# Reading an antibody interface on ClpS

A glutamate near the end of a helix offers an antibody both a charged side chain and a backbone available for hydrogen bonding. It belongs to our target, the ATP-dependent Clp protease adapter protein ClpS from the Rhizobium/Agrobacterium group, and lies close to a hydrophobic patch spanning two helices.

Target sequence: MSEDTTLKPKTKTKTKLERPKLYKVLLVNDDYTPREFVTMVLKAVFRMSEETGYRVMLTAHRMGLAVVVVCTKDIAETKAKEAVDLAKEAGFPLMFITEPEE

Starting antibody Fv: VH: QVQLQQSGPRLVRPSQTLSLTCAISGDSVSTSLIIDSWIRQSPSRGLEWLGRTIRLGGTLDDYAVSVKSRITVNPDTSRNQFTLQLNSVTPEDTALYYCARAVRTSGGPLSAFHYWGQGTLVTVSS VL: QSALTQPASVSGSPGQSITISCTGTSSDIGNLDLVSWYQQHPDKAPKVLLYEVSKRASGVSSRFSGSKSGNTASLTISGLQAEDQADYHCSSVARKQGYVFGGGTKLTVL

Computed backbone of the complex, before any changes:
């Protein structure tokens, strides 16, 4: 006596390998913030070396924008806000923005 | 608690250099941005910001246009002090001088001078 | 001449509310939220009351409030008390100019 039961497989739940969506933090050039202060912020908030901070600052000066870091949305927004707030307290219009990396 | 204590001469002759020191004491919290300023007050001009030293890893000095040719603000981190030097003084520099500190602590910006010295009345006359 | 304009004096009776104005430009008040207010009693250093327009410093009574509209910031003191008699200074951070102050307002409690 055999039981022959055929069960329809349950609808497959697709397991996806999803990478976190990444965001750029961009340094925006302005004509008022001292270059030394820009470099100081890049070192303090984004942990750059003096040399790397200077190169990023100079890129923003020449090109209008520079990529500072690519990270998760929460980290990008937190770091950008921290940098902008430091500049605001010192009275400088220095701006960091975030955008998705595509 | 942070306290600012000023010292320096109260009488300075015209053409000489006014020098003041601000000593900072008390418990400081972990901070990433420190702004130390000199501010003076006179009946005719009210409160007037003169200059500052900004510390954020490195240092940067920034001075009011009205005095920038004559002023220096120097940090002395080893003594937890900062100084004012104002060269070539005239009677118009007679004022009550304050040091003041703005700091940013973890958790947000700080845009105001929360700590003030006691004030030093400096008279410039012959 | 002060960069920020305040009335020279204001007065009020105990229990009333009073408002002190501080007017500047878009570059020092209008586009920035960095207005601070200081109270100064005779022979004392200024003491911060408000920063960032409306945030109270530690230990400052909720009777003190701040606001901004356009290029004008306002300090309002409600429930006026005798110890509120003092000079009041506004300040802001101006682009290219550093810190700027108003001329000060003497508050008399009648």
């Amino acid at each position: 006596m055999s039981e022959d039961t055929t069960l329809k497989p349950k609808t497959k739940t697709k397991t996806k390998l999803e990478r976190p969506k990444l965001y750029k933090v961009l340094l925006v050039n302005d004509d008022y913030t001292p270059r030394e202060f820009v470099t100081m912020v890049l070192k303090a908030v984004f942990r750059m070396s003096e040399e790397t901070g200077y190169r990023v600052m100079l890129t923003a000066h020449r090109m209008g924008l520079a990529v500072v870091v690519v990270c998760t949305k929460d980290i990008a927004e937190t770091k950008a806000k921290e940098a902008v707030d430091l500049a605001k307290e010192a009275g400088f219009p220095l701006m960091f923005i975030t955008e998705p990396e595509e | 608690q942070v306290q600012l204590q000023q010292s320096g001469p109260r009488l300075v002759r015209p053409s000489q250099t006014l020098s003041l020191t601000c000593a900072i004491s008390g418990d400081s919290v972990s901070t990433s941005l420190i702004i130390d300023s000199w501010i003076r007050q006179s009946p005719s001009r009210g409160l007037e910001w003169l200059g500052r030293t900004i510390r954020l890893g490195g240092t940067l000095d920034d001075y009011a246009v009205s005095v920038k040719s004559r002023i220096t603000v120097n940090p002395d981190t080893s003594r937890n002090q900062f100084t004012l030097q104002l060269n070539s003084v005239t009677p118009e520099d007679t004022a009550l001088y304050y040091c003041a500190r703005a700091v940013r602590t973890s958790g947000g910006p700080l845009s105001a001078f929360h700590y003030w010295g006691q004030g030093t009345l400096v008279t410039v006359s012959s | 001449q002060s960069a920020l304009t305040q009335p020279a004096s204001v007065s009020g009776s105990p229990g009333q509310s009073i408002t002190i104005s501080c007017t500047g430009t878009s570059s020092d008040i209008g586009n920035l939220d960095l207005v601070s207010w200081y109270q100064q009693h005779p022979d004392k250093a200024p003491k911060v009351l408000l920063y960032e327009v409306s945030k109270r410093a530690s230990g400052v009574s909720s009777r003190f409030s701040g606001s901004k509209s356009g290029n004008t910031a306002s300090l309002t003191i409600s429930g006026l008390q005798a110890e509120d008699q003092a000079d009041y200074h506004c300040s802001s951070v101006a682009r290219k100019q550093g810190y700027v102050f108003g001329g000060g307002t003497k508050l008399t409690v009648l």

All structures and effects on binding described here come from computation, with no experimental measurement behind them. Numbering is sequential along each chain. Binder residues are marked VH or VL, and unmarked residues belong to ClpS. Each step makes one mutation in the parent, the best design so far.

## 1. VH T105S

Q: VH T105, in CDR-H3, has no stable contact with ClpS. What does removing its methyl group do?

A: It gives a predicted gain, and VH T105S is carried forward. The serine makes no stable contact either. Elsewhere, VH I35 meets A90, VH L60 meets M40, and VL S27 forms a backbone hydrogen bond to Y32, while some packing on K88, E89 and P93 disappears. Any benefit is presumably indirect.

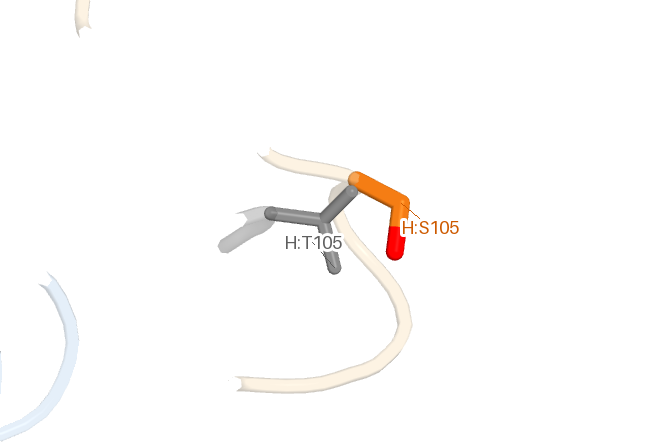
VH T105S, with the old side chain gray and the new one orange; target residues, blue in other close-ups, are too distant to appear. In every panel, a dashed line is a polar contact in that particular model; the text goes by what most predictions agree on, which may be fewer bonds.

## 2. VH R52K

Q: VH R52, in CDR-H2, hydrogen-bonds to the backbone of A90. How does lysine compare?

A: It underperforms badly in silico, with no reliable bound arrangement. Since lysine keeps the positive charge, arginine's reach and hydrogen-bonding geometry probably matter.

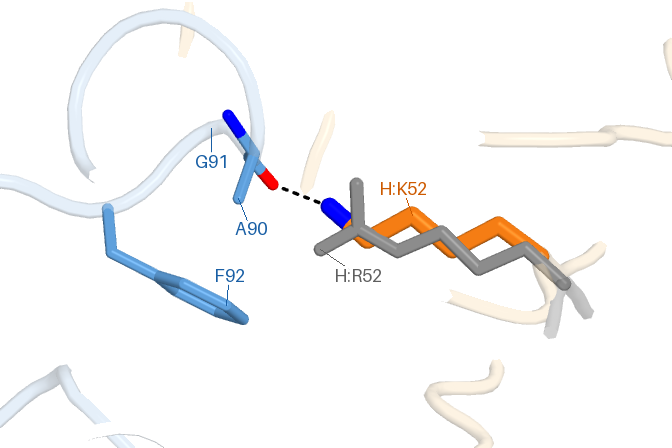
VH R52K beside target A90, G91 and F92.

## 3. VH I54T

Q: VH I54, in CDR-H2, rests against F37 and F92. What happens with threonine?

A: The predicted loss is large, and the antibody's placement becomes uncertain. Threonine keeps the branching but is smaller and more polar, likely a poor match for two aromatic rings.

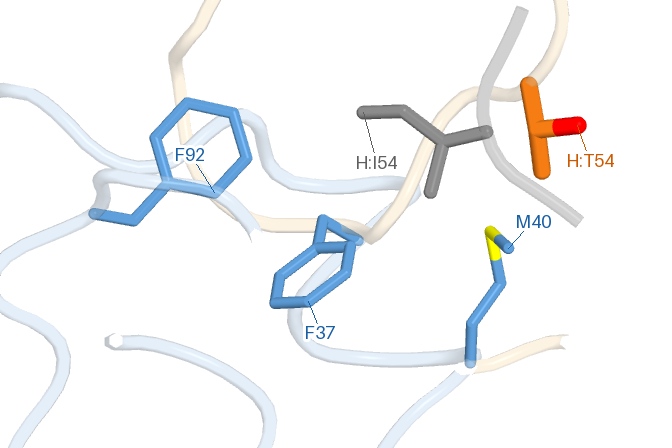
VH I54T overlaid on the parent's pose, with target F37, M40 and F92.

## 4. VL L32R

Q: VL L32, in CDR-L1, lies against Y32 and P93. What does arginine do here?

A: It comes out far behind in the prediction. Arginine hydrogen-bonds to the G91 backbone, but leucine's packing and the VL S27 bond to Y32 vanish. The new bond, even with some added packing nearby, apparently cannot repay those losses.

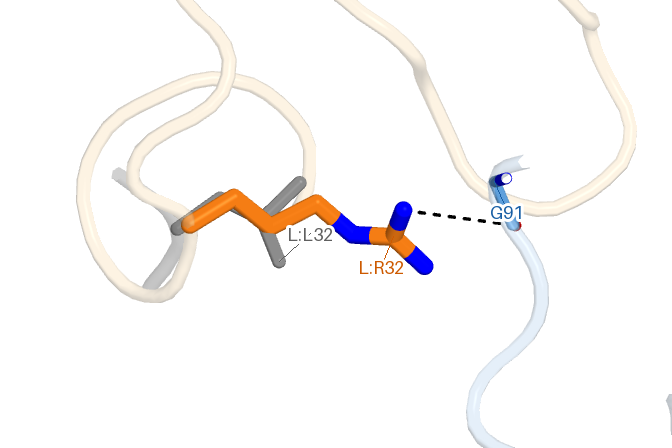
VL L32R near target G91.

## 5. VH L33D

Q: VH L33, in CDR-H1, contacts L86 and E89. How does aspartate fare?

A: It is predicted to weaken binding sharply, and no dependable pose emerges. A short, negative side chain would plausibly give up the hydrophobic contact with L86 while repelling E89.

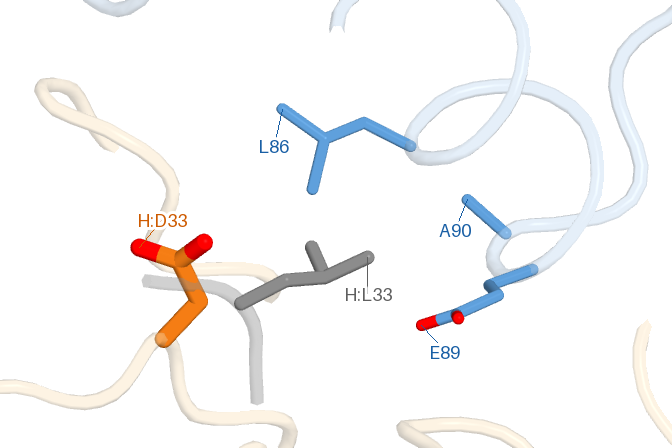
VH L33D with target L86, E89 and A90.

## 6. VH I35K

Q: VH I35, in CDR-H1, sits against A90. What follows from placing lysine there?

A: The variant underperforms in silico. Lysine only grazes E89, and although VH I34 takes over the A90 contact, VH L33 leaves L86 and VH L56 leaves V41 and A44. VH R104 also nears the like-charged K88. The added charge seems to unsettle the surrounding packing.

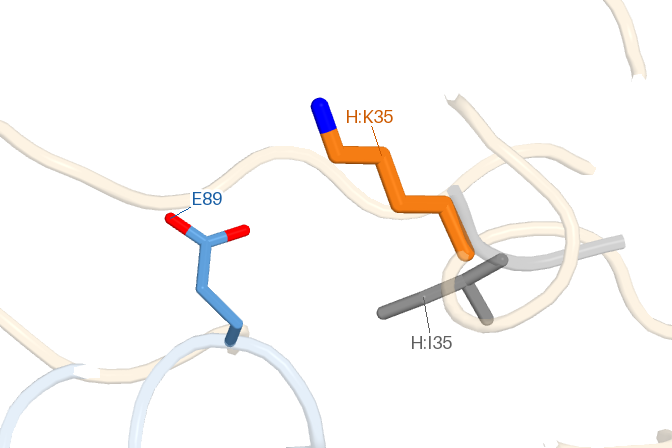
VH I35K near target E89.

## 7. VL V93D

Q: VL V93, in CDR-L3, lies against G91. What is the effect of aspartate?

A: A large predicted loss follows, without a trustworthy model of the complex. Glycine offers only backbone, so a carboxylate here would probably shed water without finding a compensating charge.

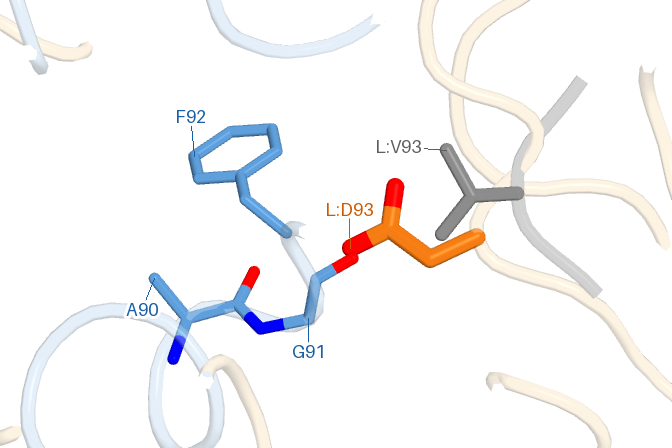
VL V93D overlaid on the parent's pose, with target A90, G91 and F92.

## 8. VH R52F

Q: What if an aromatic ring replaces VH R52, the hydrogen-bond partner of the A90 backbone?

A: Phenylalanine comes out far behind in the prediction, leaving the binding mode unresolved. F92 is nearby, but any aromatic packing seems unable to replace the hydrogen bond.

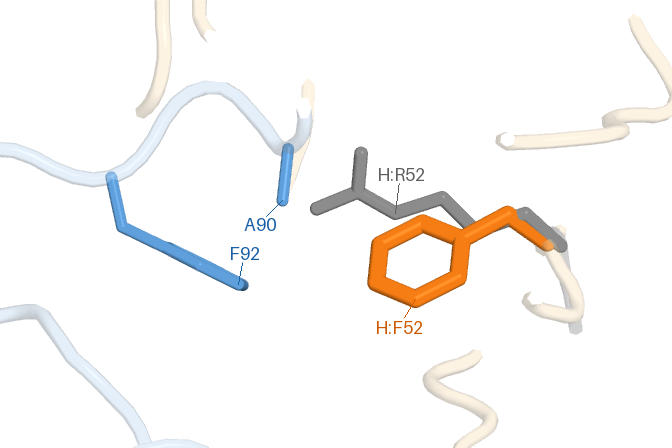
VH R52F overlaid on the parent's pose, with target A90 and F92.

## 9. VH S111F

Q: VH S111, in CDR-H3, just brushes K88 and E89. What does a much larger side chain bring?

A: It is predicted to weaken binding greatly, and the antibody cannot be placed with confidence. Light contact need not mean spare room: the ring may crowd the end of the target helix.

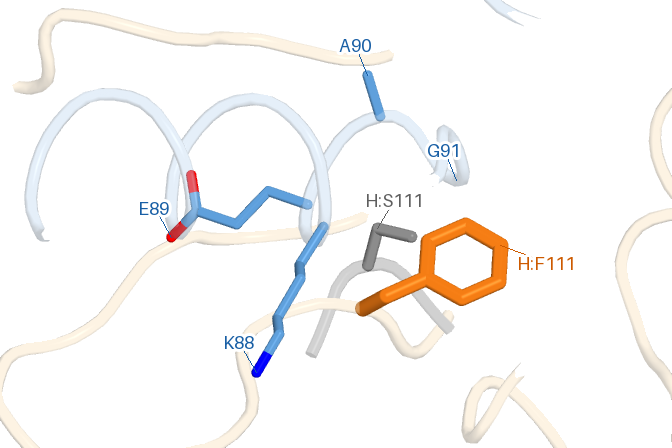
VH S111F with target K88, E89, A90 and G91.

## 10. VH R52L

Q: VH R52 reaches the A90 backbone with its polar tip. How does an aliphatic residue compare?

A: Leucine underperforms heavily in silico and yields no reliable pose. Like lysine and phenylalanine, it lacks the guanidinium group that this position appears to need.

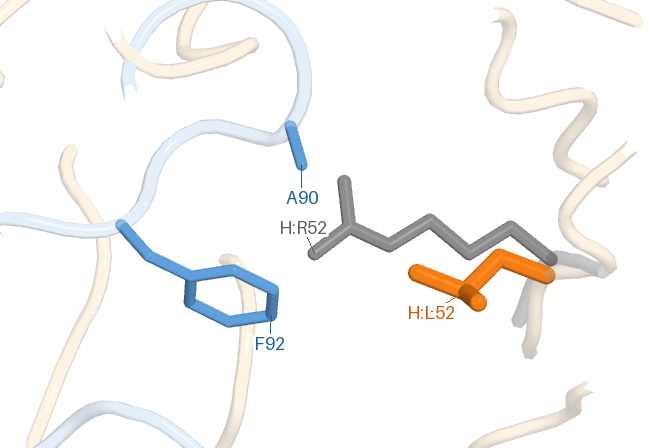
VH R52L overlaid on the parent's pose, with target A90 and F92.

## 11. VH L110A

Q: VH L110, in CDR-H3, makes a backbone hydrogen bond to E89. What happens when it shrinks to alanine?

A: The mutation is predicted to strengthen binding and joins VH T105S in the parent. Alanine nestles against E89, though the hydrogen bond is no longer seen. A methyl group may simply fit this spot more easily.

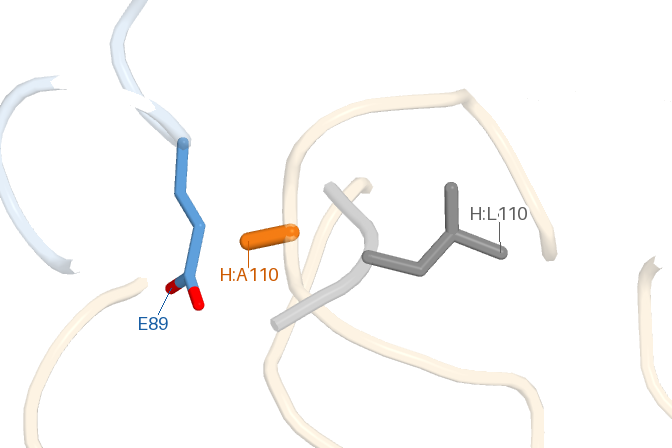
VH L110A beside target E89.

## 12. VL R95L

Q: VL R95, in CDR-L3, leans on Y32. How does leucine do against that ring?

A: It brings a large predicted loss, and the complex becomes uncertain. Arginine's flat, positive tip can interact favorably with an aromatic face, which may be what leucine misses.

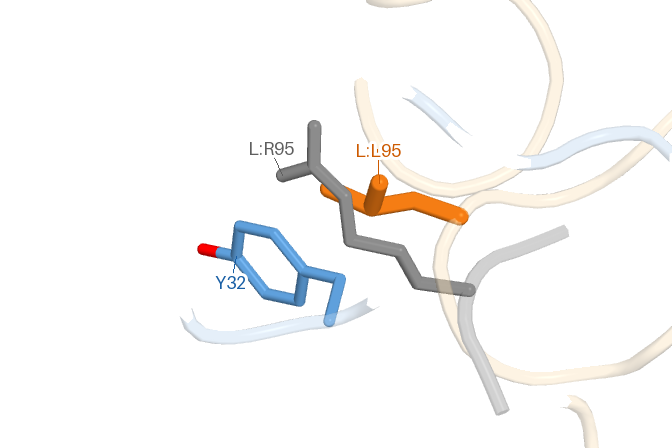
VL R95L overlaid on the parent's pose, with target Y32.

## 13. VH R52F

Q: VH R52 still bonds to the A90 backbone. How does phenylalanine fare now that the parent carries VH L110A?

A: Again it comes out far behind in the prediction, with no settled pose. The change in CDR-H3 apparently does not relieve the need for arginine.

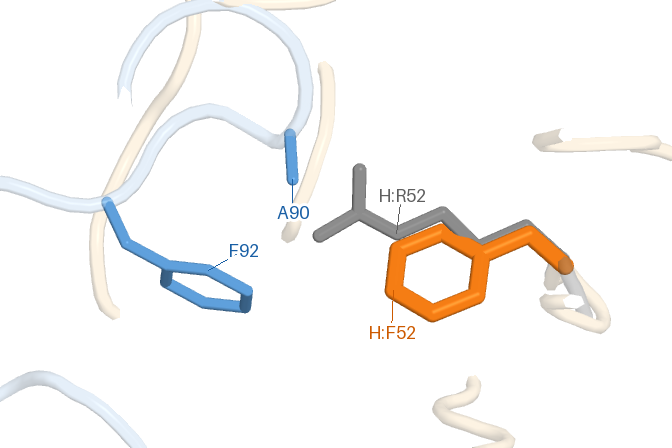
VH R52F overlaid on the current parent's pose, with target A90 and F92.

## 14. VL R95M

Q: What if VL R95, resting on Y32, becomes a long, flexible methionine?

A: This variant underperforms by a wide margin in silico and has no convincing bound structure. Together with leucine, it suggests that nonpolar contact alone cannot stand in for this arginine.

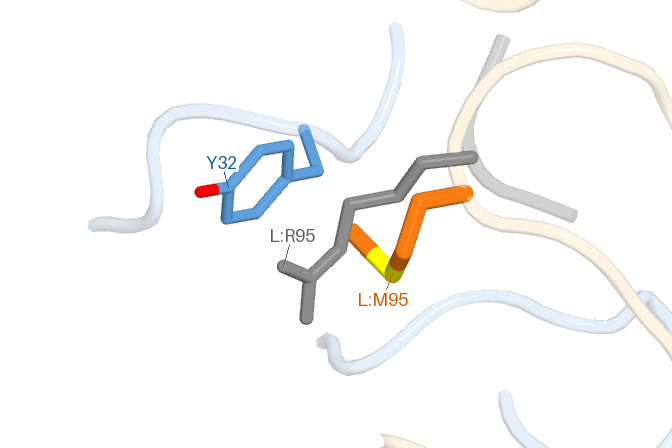
VL R95M overlaid on the parent's pose, with target Y32.

## 15. VH A110H

Q: VH A110 sits snugly against E89. What does histidine, a possible hydrogen-bond donor, do?

A: It is predicted to weaken binding markedly. Histidine makes only glancing contact with E89, perhaps because its ring cannot fit where the methyl group does.

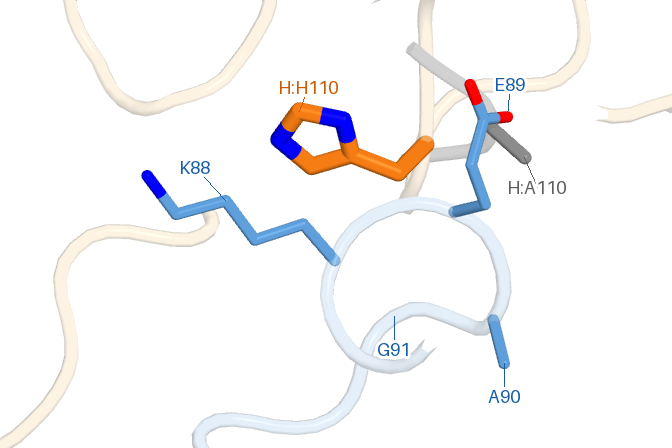
VH A110H with target K88, E89, A90 and G91.

## 16. VH A110I

Q: And if VH A110, against E89, becomes a hydrophobic isoleucine?

A: The predicted loss is large, and isoleucine scarcely meets E89. Bulk is a likely cause. Since the equally large leucine trails alanine by less, branching next to the backbone may add to the cost.

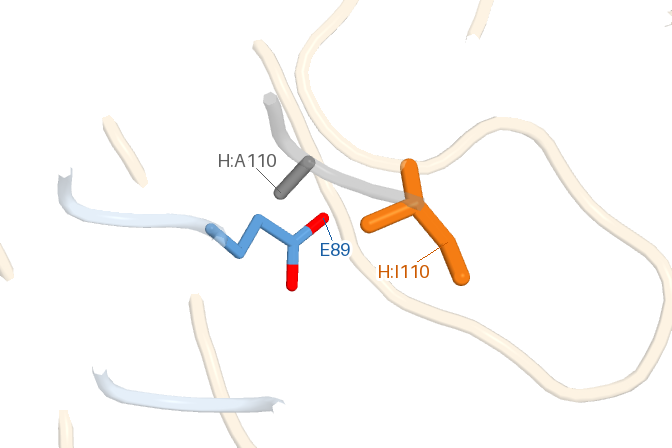
VH A110I beside target E89.

## 17. VL L34N

Q: VL L34, in CDR-L1, has no persistent target contact in the parent. What does asparagine change?

A: It outperforms the parent in silico and is kept. Asparagine lies against K88 and hydrogen-bonds to its backbone. VH A110 also gains a backbone hydrogen bond to E89, and VL K96 meets Y32. The small amide probably supplies a polar partner that leucine cannot.

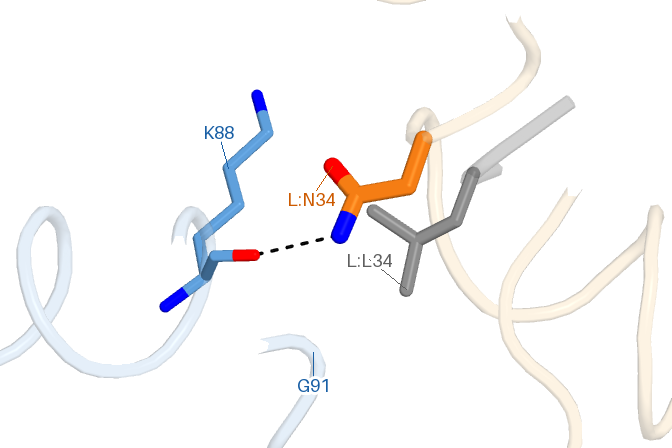
VL L34N with target K88 and G91.

## 18. VH A110Q

Q: VH A110 now engages E89 through both packing and a backbone hydrogen bond. How does glutamine compare?

A: It comes out far behind in the prediction. Glutamine hardly engages E89, and VL N34 loses its bond to K88. As with the other larger residues here, crowding is a plausible explanation.

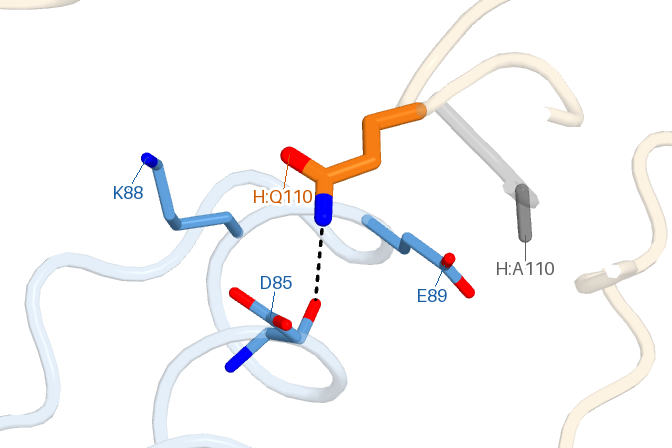
VH A110Q with target D85, K88 and E89.

## What ClpS asks of a binder

The best design combines VH T105S, VH L110A and VL L34N, and comes out far ahead of the start in the prediction.

Final sequence: VH: QVQLQQSGPRLVRPSQTLSLTCAISGDSVSTSLIIDSWIRQSPSRGLEWLGRTIRLGGTLDDYAVSVKSRITVNPDTSRNQFTLQLNSVTPEDTALYYCARAVRSSGGPASAFHYWGQGTLVTVSS VL: QSALTQPASVSGSPGQSITISCTGTSSDIGNLDNVSWYQQHPDKAPKVLLYEVSKRASGVSSRFSGSKSGNTASLTISGLQAEDQADYHCSSVARKQGYVFGGGTKLTVL

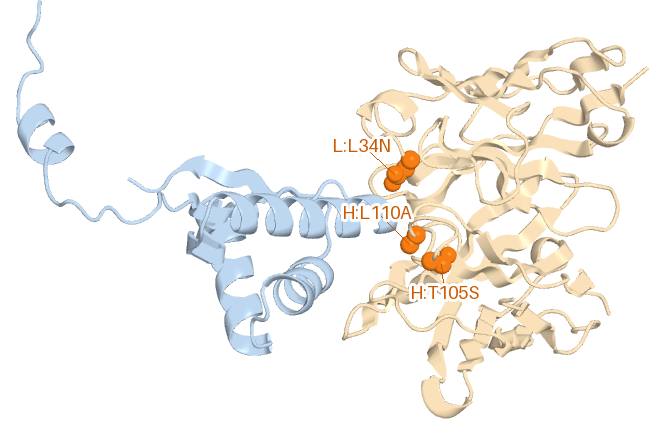
The whole final complex, with ClpS pale blue, the antibody pale orange and the side chains that differ from the start as orange spheres.

The predictions favor hydrophobic side chains over the target's nonpolar surface: VH L33 on L86, VH I35 on A90, VH I54 on F37 and F92, and VL V93 on G91. In the confidently modelled final complex, VH L56 and VH L60 extend this coverage around M40, although neither is varied here.

They also favor well-placed hydrogen bonds where the target helix ends, from VH R52 to the A90 backbone and from VL N34 to the K88 backbone. Between these, E89 is best met by a small alanine at VH 110, while Y32 is best served by arginine at VL 95. Serine is preferred at VH 105, with no direct contact to explain why.

By the same predictions, the things to avoid are replacing either of those arginines, putting charged or polar groups into the hydrophobic contacts (including VL L32), and adding bulk at VH 110 or VH 111.